# Editing a nanobody against an aspartyl protease

The target is an aspartyl protease.

Target sequence: MGLTTQKLVVKERRQARRKATVNFLIDSGAVYSLVSAPLLKRLGIRPHRQVEFALADGTRITRKVGDAYFEYRGQGAAAPVIFGEEGDEPLLGATTLESLGLVLDPFKRQLIPMRMLLV

Starting nanobody, numbered sequentially along the chain: QWQLVESGGGLVQAGGSLRLSCTASGFTFSDYAMGWYRQTAGNEREWVALITRVGGTLYADSVKGRFTISRDNAKNTVYLQMNSLKPEDTAVYYCTAKNFGLSGPYEEYWGQGTPVTVSS

The predicted pose of the binder on its target:
Amino acid sequence: MGLTTQKLVVKERRQARRKATVNFLIDSGAVYSLVSAPLLKRLGIRPHRQVEFALADGTRITRKVGDAYFEYRGQGAAAPVIFGEEGDEPLLGATTLESLGLVLDPFKRQLIPMRMLLV
Amino acid sequence: QWQLVESGGGLVQAGGSLRLSCTASGFTFSDYAMGWYRQTAGNEREWVALITRVGGTLYADSVKGRFTISRDNAKNTVYLQMNSLKPEDTAVYYCTAKNFGLSGPYEEYWGQGTPVTVSS
């Protein structure tokens, strides 16, 4: 299956006036979504902890994590977000998809409600 | 063995243009987001531009409207067209390839850098 992208709105919280539309790469291999730190700061999102990742070569990196509100087609949910470096590609991770009640349909390359897979 | 080779740097007068190229080998180029960073003496590297795996582009505020990033997956090459150059653009420019999540664990590659000098 090829790469799939989807635009979502990102905000600090449900009622926030400041928002950004981000074109995310849908990444089933990522637990948390990733957005650039400057964008998150402009939205008023603050980190609340750090997490450590192991890279393929065994090197470890540390990233800050906060919470953001994600919206897709009238649906919204809060989910963790990694503060990426400015040069990092935006990624939409599994926890954000689950919080929104969405899954990626790999054949149609689109996000669909989880309940549609039960039909 | 992977490789990123930058070229196209040099000396140019303010207001001029340069086109940087970065040719990749040893990995599947289309699986990577490509980018350019720059570094002046005594400072940390500064992000300049990003082109995603699907062709979306992002730029630092300091270069918007003057620089254009592009990629040619058939040639395994990413380009940075730099127009309206200013002395502040003087730096060593580094090509990067980054892959978070989709091709296994995170991979990050850096070129050796190509110097750009913009004289007033």

All structures and outcomes described here are computed predictions, and none comes from an experiment.

## 1. p.Tyr106Pro

The edit p.Tyr106Pro, in the binder's CDR3 loop, is computed to be unfavorable. Proline removes an aromatic ring and restricts the backbone. Neither this candidate nor the starting design can be placed reliably on the target, so contacts offer no explanation.

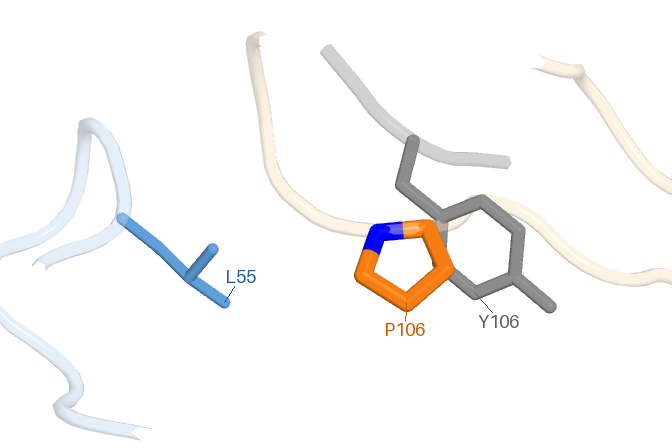
The edit p.Tyr106Pro near target Leu55, with the old binder laid onto the new pose, the old side chain gray, the new one orange and the target blue. In every panel, a dashed line is a polar contact in that particular model; the text counts only contacts that most of the models share.

## 2. p.Tyr106Trp

With p.Tyr106Trp, predicted binding is essentially unchanged. A defined pose does appear: the binder's broad indole ring lies against target Leu34, Phe53, Ile61, Arg63 and Ile82, and its backbone hydrogen-bonds to that of target Ala56. This mostly hydrophobic patch seems to accommodate tryptophan, but without a net gain, and the starting design stays.

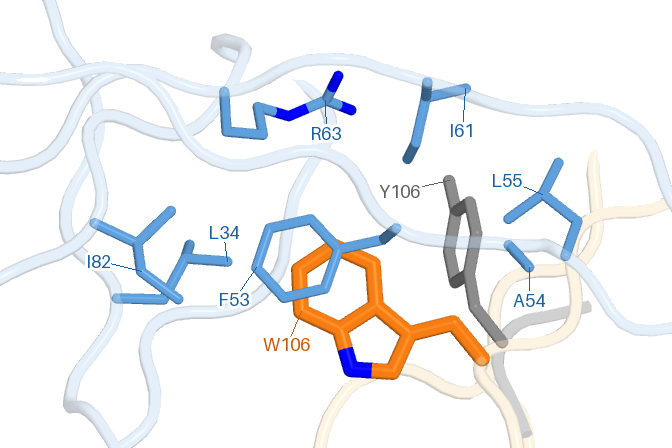
The edit p.Tyr106Trp among target Leu34, Phe53, Ile61, Arg63 and Ile82.

## 3. p.Tyr106Ser

The candidate carrying p.Tyr106Ser underperforms the starting design in silico. Small, polar serine offers little surface to bury, which may matter, although there is no dependable pose to support that inference.

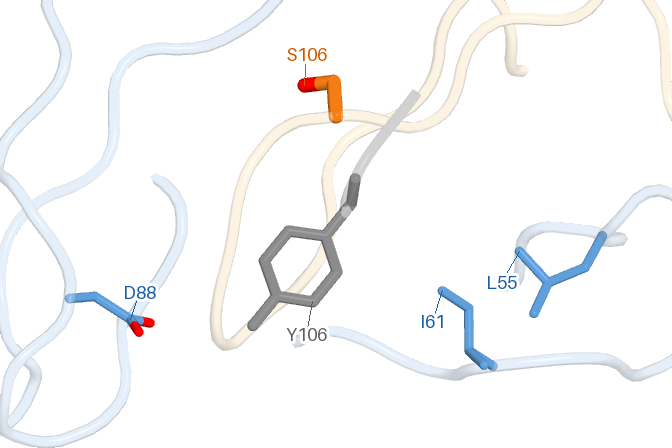
The edit p.Tyr106Ser with target Leu55, Ile61 and Asp88.

## 4. p.Leu50Phe

In CDR2, p.Leu50Phe is expected to hurt. The side chain remains hydrophobic but becomes larger and flatter. The binder's placement is still uncertain, leaving the cause unknown.

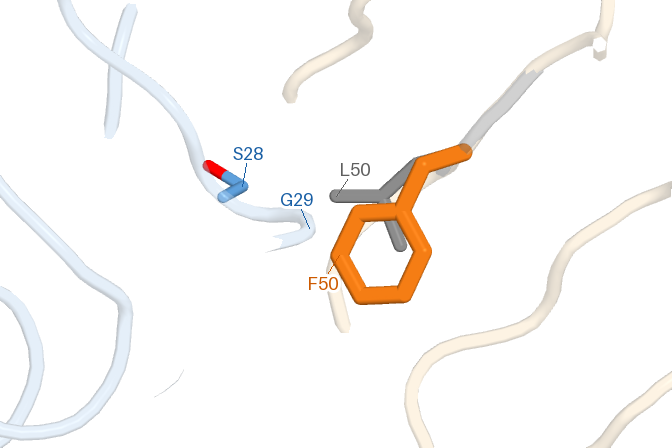
The edit p.Leu50Phe near target Ser28 and Gly29, with the old binder overlaid on the new pose.

## 5. p.Leu50Ser/p.Lys98Ser

The pair p.Leu50Ser/p.Lys98Ser makes the nanobody less likely to bind, by the model. CDR2 loses hydrophobic bulk and CDR3 loses a positive charge. No clear pose emerges, and the two effects cannot be separated.

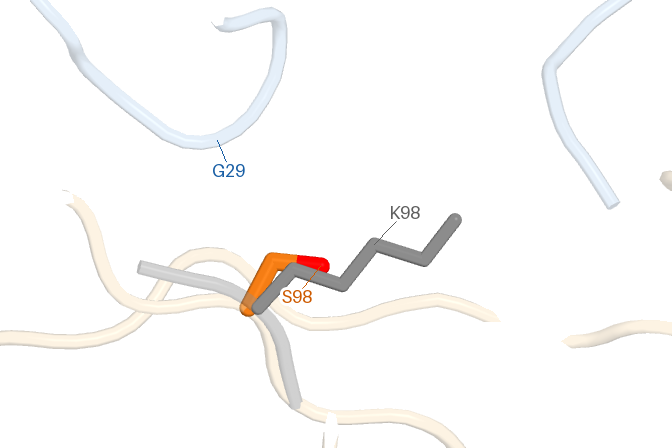
The edit p.Lys98Ser near target Gly29, with the old binder overlaid on the new pose.

## 6. p.Arg53Phe

Predicted binding is reduced by p.Arg53Phe in the binder's CDR2. Phenylalanine cannot form the salt bridges available to arginine, but the modelled complex is too uncertain to show whether any is lost.

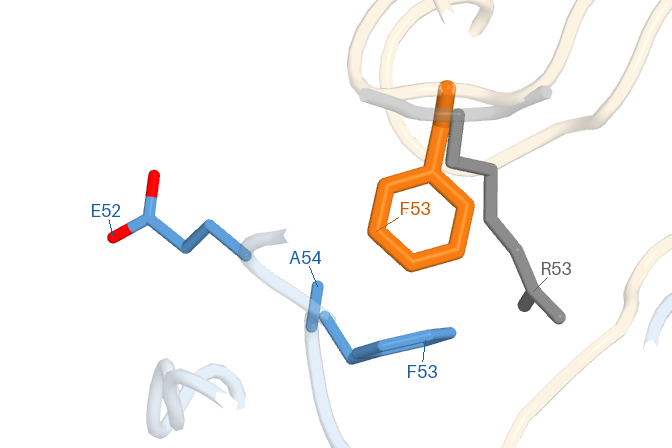
The binder edit p.Arg53Phe near target Glu52, Phe53 and Ala54, with the old binder superimposed.

## 7. p.Tyr106Ile

Back in CDR3, p.Tyr106Ile is computed to be unfavorable. Again there are no trustworthy contacts to interpret. Since isoleucine is strongly nonpolar, hydrophobicity alone appears insufficient at this position.

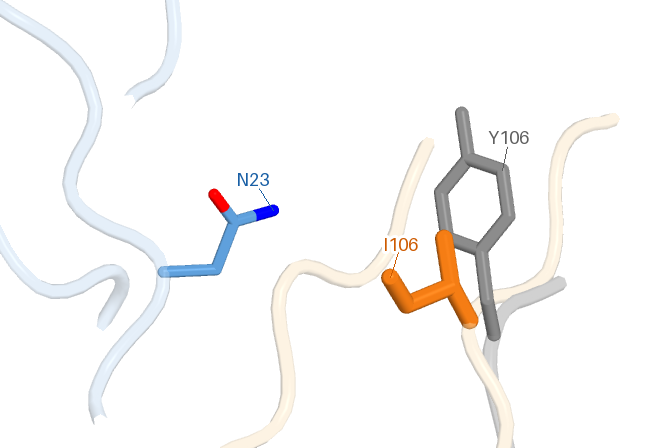
The edit p.Tyr106Ile near target Asn23, with the old binder superimposed.

## 8. p.Lys98Glu

The charge reversal p.Lys98Glu is expected to hurt. Both candidates that replace binder Lys98 fare worse, which is consistent with a preference for positive charge here, though neither yields a reliable pose.

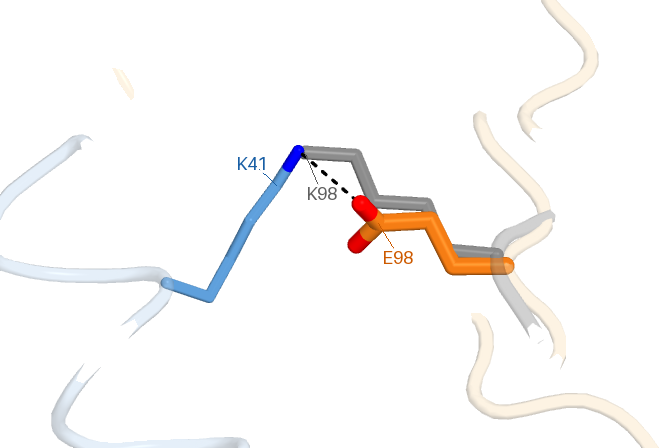
The edit p.Lys98Glu near target Lys41, with the old binder superimposed.

## 9. p.Leu50Arg/p.Phe100Leu

The combination p.Leu50Arg/p.Phe100Leu underperforms in silico. It adds a charge to CDR2 and takes an aromatic ring from CDR3. The pose stays unresolved and neither edit can be blamed alone. The starting nanobody remains the best design so far.

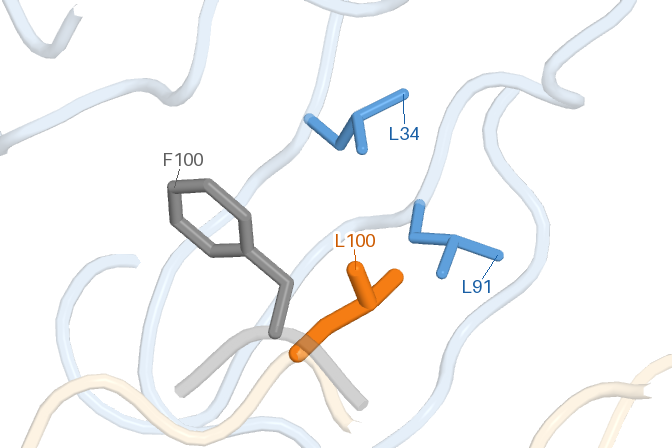
The edit p.Phe100Leu near target Leu34 and Leu91, with the old binder superimposed.

## 10. p.Tyr32Phe

With p.Tyr32Phe in CDR1, predicted binding is improved. The complex now has a defined pose, yet binder Phe32 makes no consistent contact with the target. Removing the hydroxyl may act indirectly, perhaps through the arrangement of the binder's loops. The edit is carried forward.

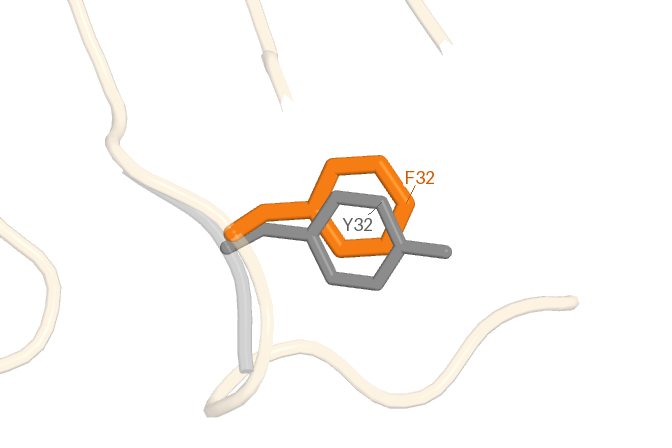
The edit p.Tyr32Phe, with no target residue near enough to be drawn.

## 11. p.Leu102Gly/p.Tyr106Pro

The CDR3 pair p.Leu102Gly/p.Tyr106Pro outperforms the best design so far by a wide margin in silico. Binder Gly102 gives up leucine's packing against target Leu3, Leu25 and Asp27 but keeps the backbone hydrogen bond to Asp27. Binder Pro106 rests on target Phe53 and Leu55, whereas tyrosine met Leu55 and Ile61, and the backbone hydrogen bond with target Ala56 persists.

Elsewhere, binder Tyr37 gains a hydrogen bond to target Glu85, and binder Phe100 moves from target Leu34, Phe53 and Leu91 to Ile61 and Asp88. A flexible glycine and a rigid proline may together let the loop settle differently, but this candidate cannot apportion the credit. Proline alone is unfavorable in the starting design, so its value seems to depend on context. Both edits are kept.

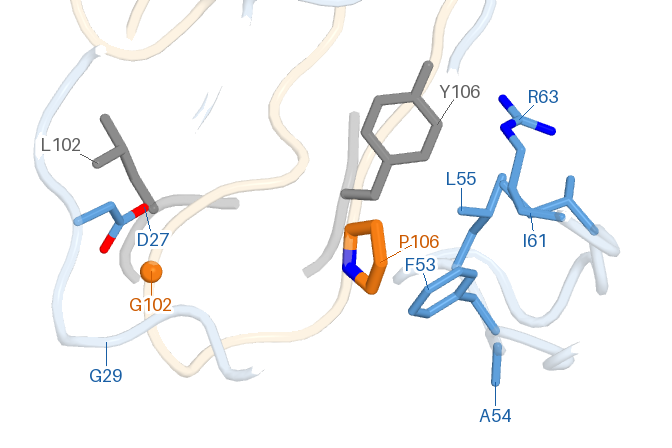
The edits p.Leu102Gly/p.Tyr106Pro with target Asp27, Phe53, Leu55 and Ile61.

## 12. p.Gly102Tyr

Introducing p.Gly102Tyr leaves the design less likely to bind, by the model. The backbone still hydrogen-bonds to target Asp27, but the ring adds no packing, and binder Pro106 loses contact with target Phe53. A bulky residue here may disturb the rest of the loop, and glycine stays.

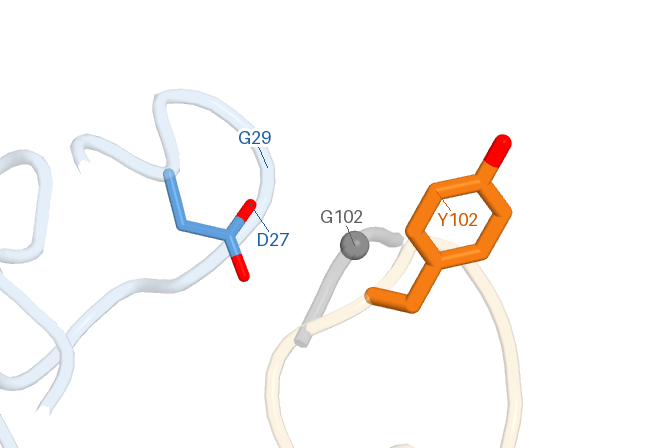
The edit p.Gly102Tyr beside target Asp27 and Gly29.

## 13. p.Glu107Ala

The CDR3 edit p.Glu107Ala is computed to be favorable. The binder's glutamate sits against target Ala56, while alanine only grazes Leu55 and Ala56. The gains lie elsewhere: binder Arg53 forms a salt bridge with target Asp27, and binder Phe100 regains target Leu34. Shedding a negative charge plausibly suits a site rich in acidic residues. This candidate becomes the best design so far.

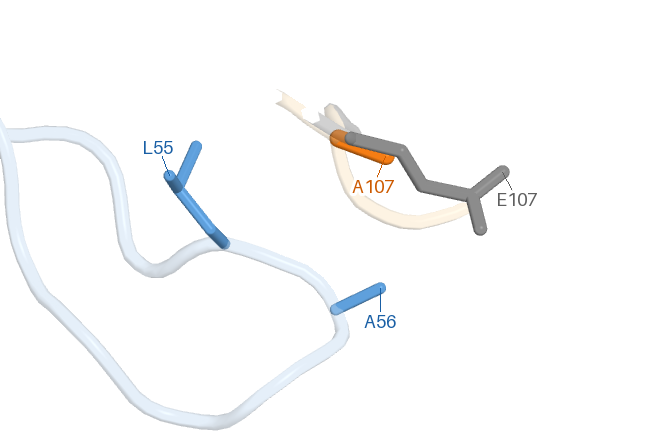
The edit p.Glu107Ala beside target Leu55 and Ala56.

## 14. p.Gly101Tyr

Predicted binding is sharply reduced by p.Gly101Tyr in CDR3. The binder's glycine only brushes target Asp27, Ala30 and Leu91, whereas tyrosine presses against target Ala30, Phe53 and Leu91. However, binder Gly102 loses its backbone hydrogen bond to target Asp27, and binder Phe100 leaves target Leu34. The ring probably makes room for itself by displacing the loop, at a cost that its packing cannot repay. The edit is dropped.

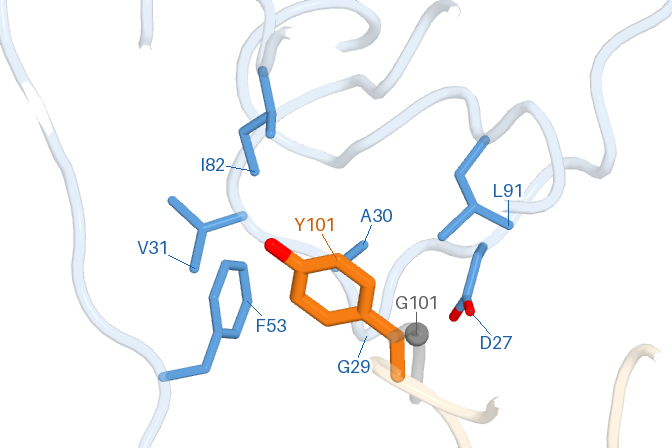
The edit p.Gly101Tyr among target Asp27, Ala30, Phe53 and Leu91.

## 15. p.Pro106Tyr

The reversion p.Pro106Tyr is expected to hurt greatly. Tyrosine keeps the contact with target Phe53 and the backbone hydrogen bond with target Ala56, but no longer lies against Leu55. The salt bridge from binder Arg53 to target Asp27 also disappears, as does the contact of binder Phe100 with target Leu34. This single edit isolates Pro106 as a major contributor in the present background, perhaps because its compact ring holds CDR3 in a suitable shape. Proline is retained.

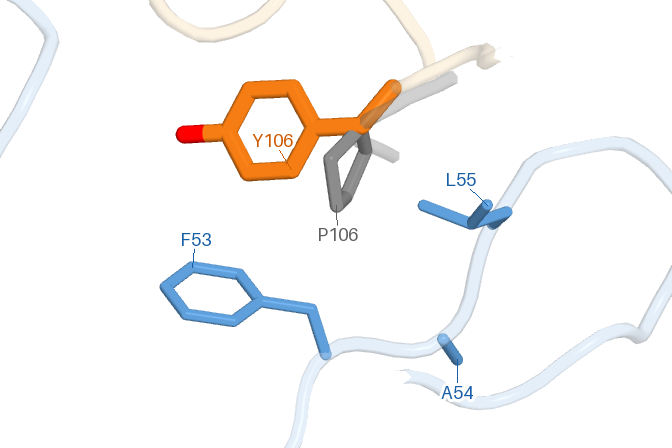
The edit p.Pro106Tyr beside target Phe53, Ala54 and Leu55.

## 16. p.Glu108Gln

The CDR3 edit p.Glu108Gln is computed to be roughly neutral. Binder Glu108 forms a salt bridge with target Arg63 but also lies near the like charge of target Glu85. Glutamine, which only skims the target, removes both attraction and repulsion, and these may cancel. Binder Tyr37 loses its hydrogen bond to the target Gly87 backbone and binder Phe100 loses target Leu34, suggesting that neither contact is decisive. Glutamate stays.

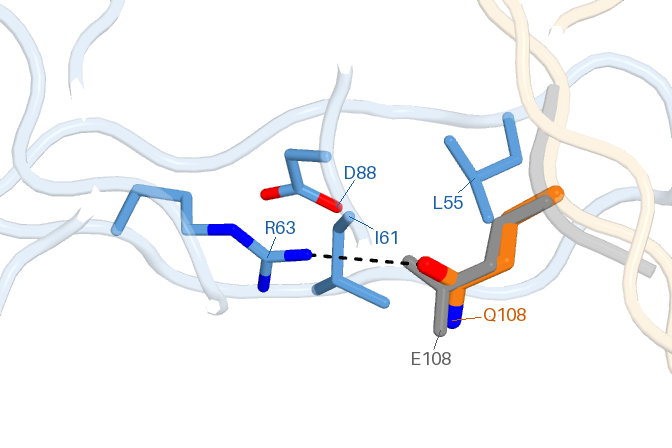
The edit p.Glu108Gln with target Leu55, Ile61, Arg63 and Asp88.

## 17. p.Gly102Leu/p.Pro105Asn

The CDR3 pair p.Gly102Leu/p.Pro105Asn underperforms the best design so far in silico. Binder Leu102 recovers its packing against target Leu3, Leu25 and Asp27 and keeps the backbone hydrogen bond, while binder Asn105 meets target Ala56 as proline does. Yet binder Arg53, Phe100 and Pro106 lose their respective interactions with target Asp27, Leu34 and Phe53. The last loss echoes p.Gly102Tyr and points to bulk at position 102, although replacing Pro105 could also contribute. Neither edit is kept.

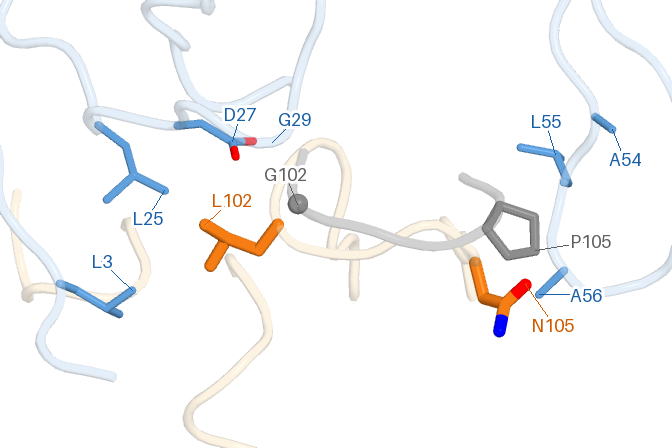
The edits p.Gly102Leu/p.Pro105Asn with target Leu3, Leu25, Asp27 and Ala56.

## What this target wants from a binder

The best design overall is candidate 13, carrying p.Tyr32Phe/p.Leu102Gly/p.Tyr106Pro/p.Glu107Ala. Its predicted binding is greatly improved over the start, and its interface is modelled with confidence.

Final sequence: QWQLVESGGGLVQAGGSLRLSCTASGFTFSDFAMGWYRQTAGNEREWVALITRVGGTLYADSVKGRFTISRDNAKNTVYLQMNSLKPEDTAVYYCTAKNFGGSGPPAEYWGQGTPVTVSS

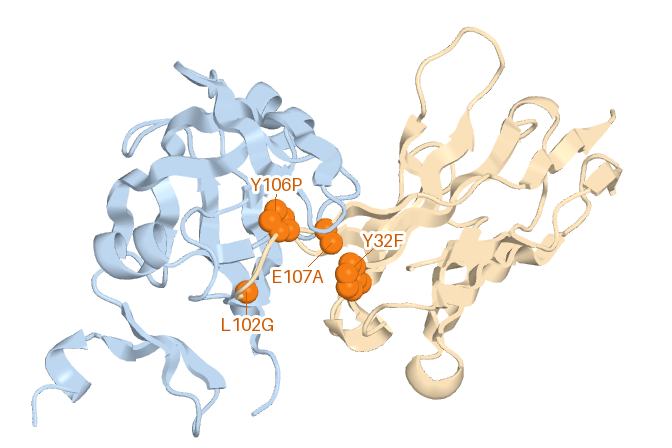
The whole final complex, with the target pale blue, the binder pale orange and side chains that differ from the start as orange spheres.

The predictions favor a CDR3 that combines nonpolar packing with close backbone contact. Binder Pro106 covers target Phe53 and Leu55 and hydrogen-bonds to target Ala56, against which binder Pro105 also rests. Aromatic binder Phe100 meets target Leu34, Ile61 and Asp88. Glycines at binder positions 101 and 102 appear to let the backbone reach target Asp27 without displacing the loop.

The target's acidic residues are matched in the model by positive side chains: binder Arg53 pairs with target Asp27 and Glu89, and binder Lys98 with target Glu85 and Asp88. Binder Tyr37 supplies hydrogen bonds to the target loop spanning Glu85 to Glu89, while binder Ala33, Trp47, Leu50 and Thr52 pack along it.

The predictions also favor phenylalanine at binder position 32 and small, neutral alanine at 107, despite little or no direct contact, and they tolerate glutamate or glutamine at 108. They disfavor bulk at 101 or 102, a return to tyrosine at 106, and the tested replacements of the positive charges at 53 and 98. Extra packing by one side chain is a poor trade in these models when its neighbors lose their interactions.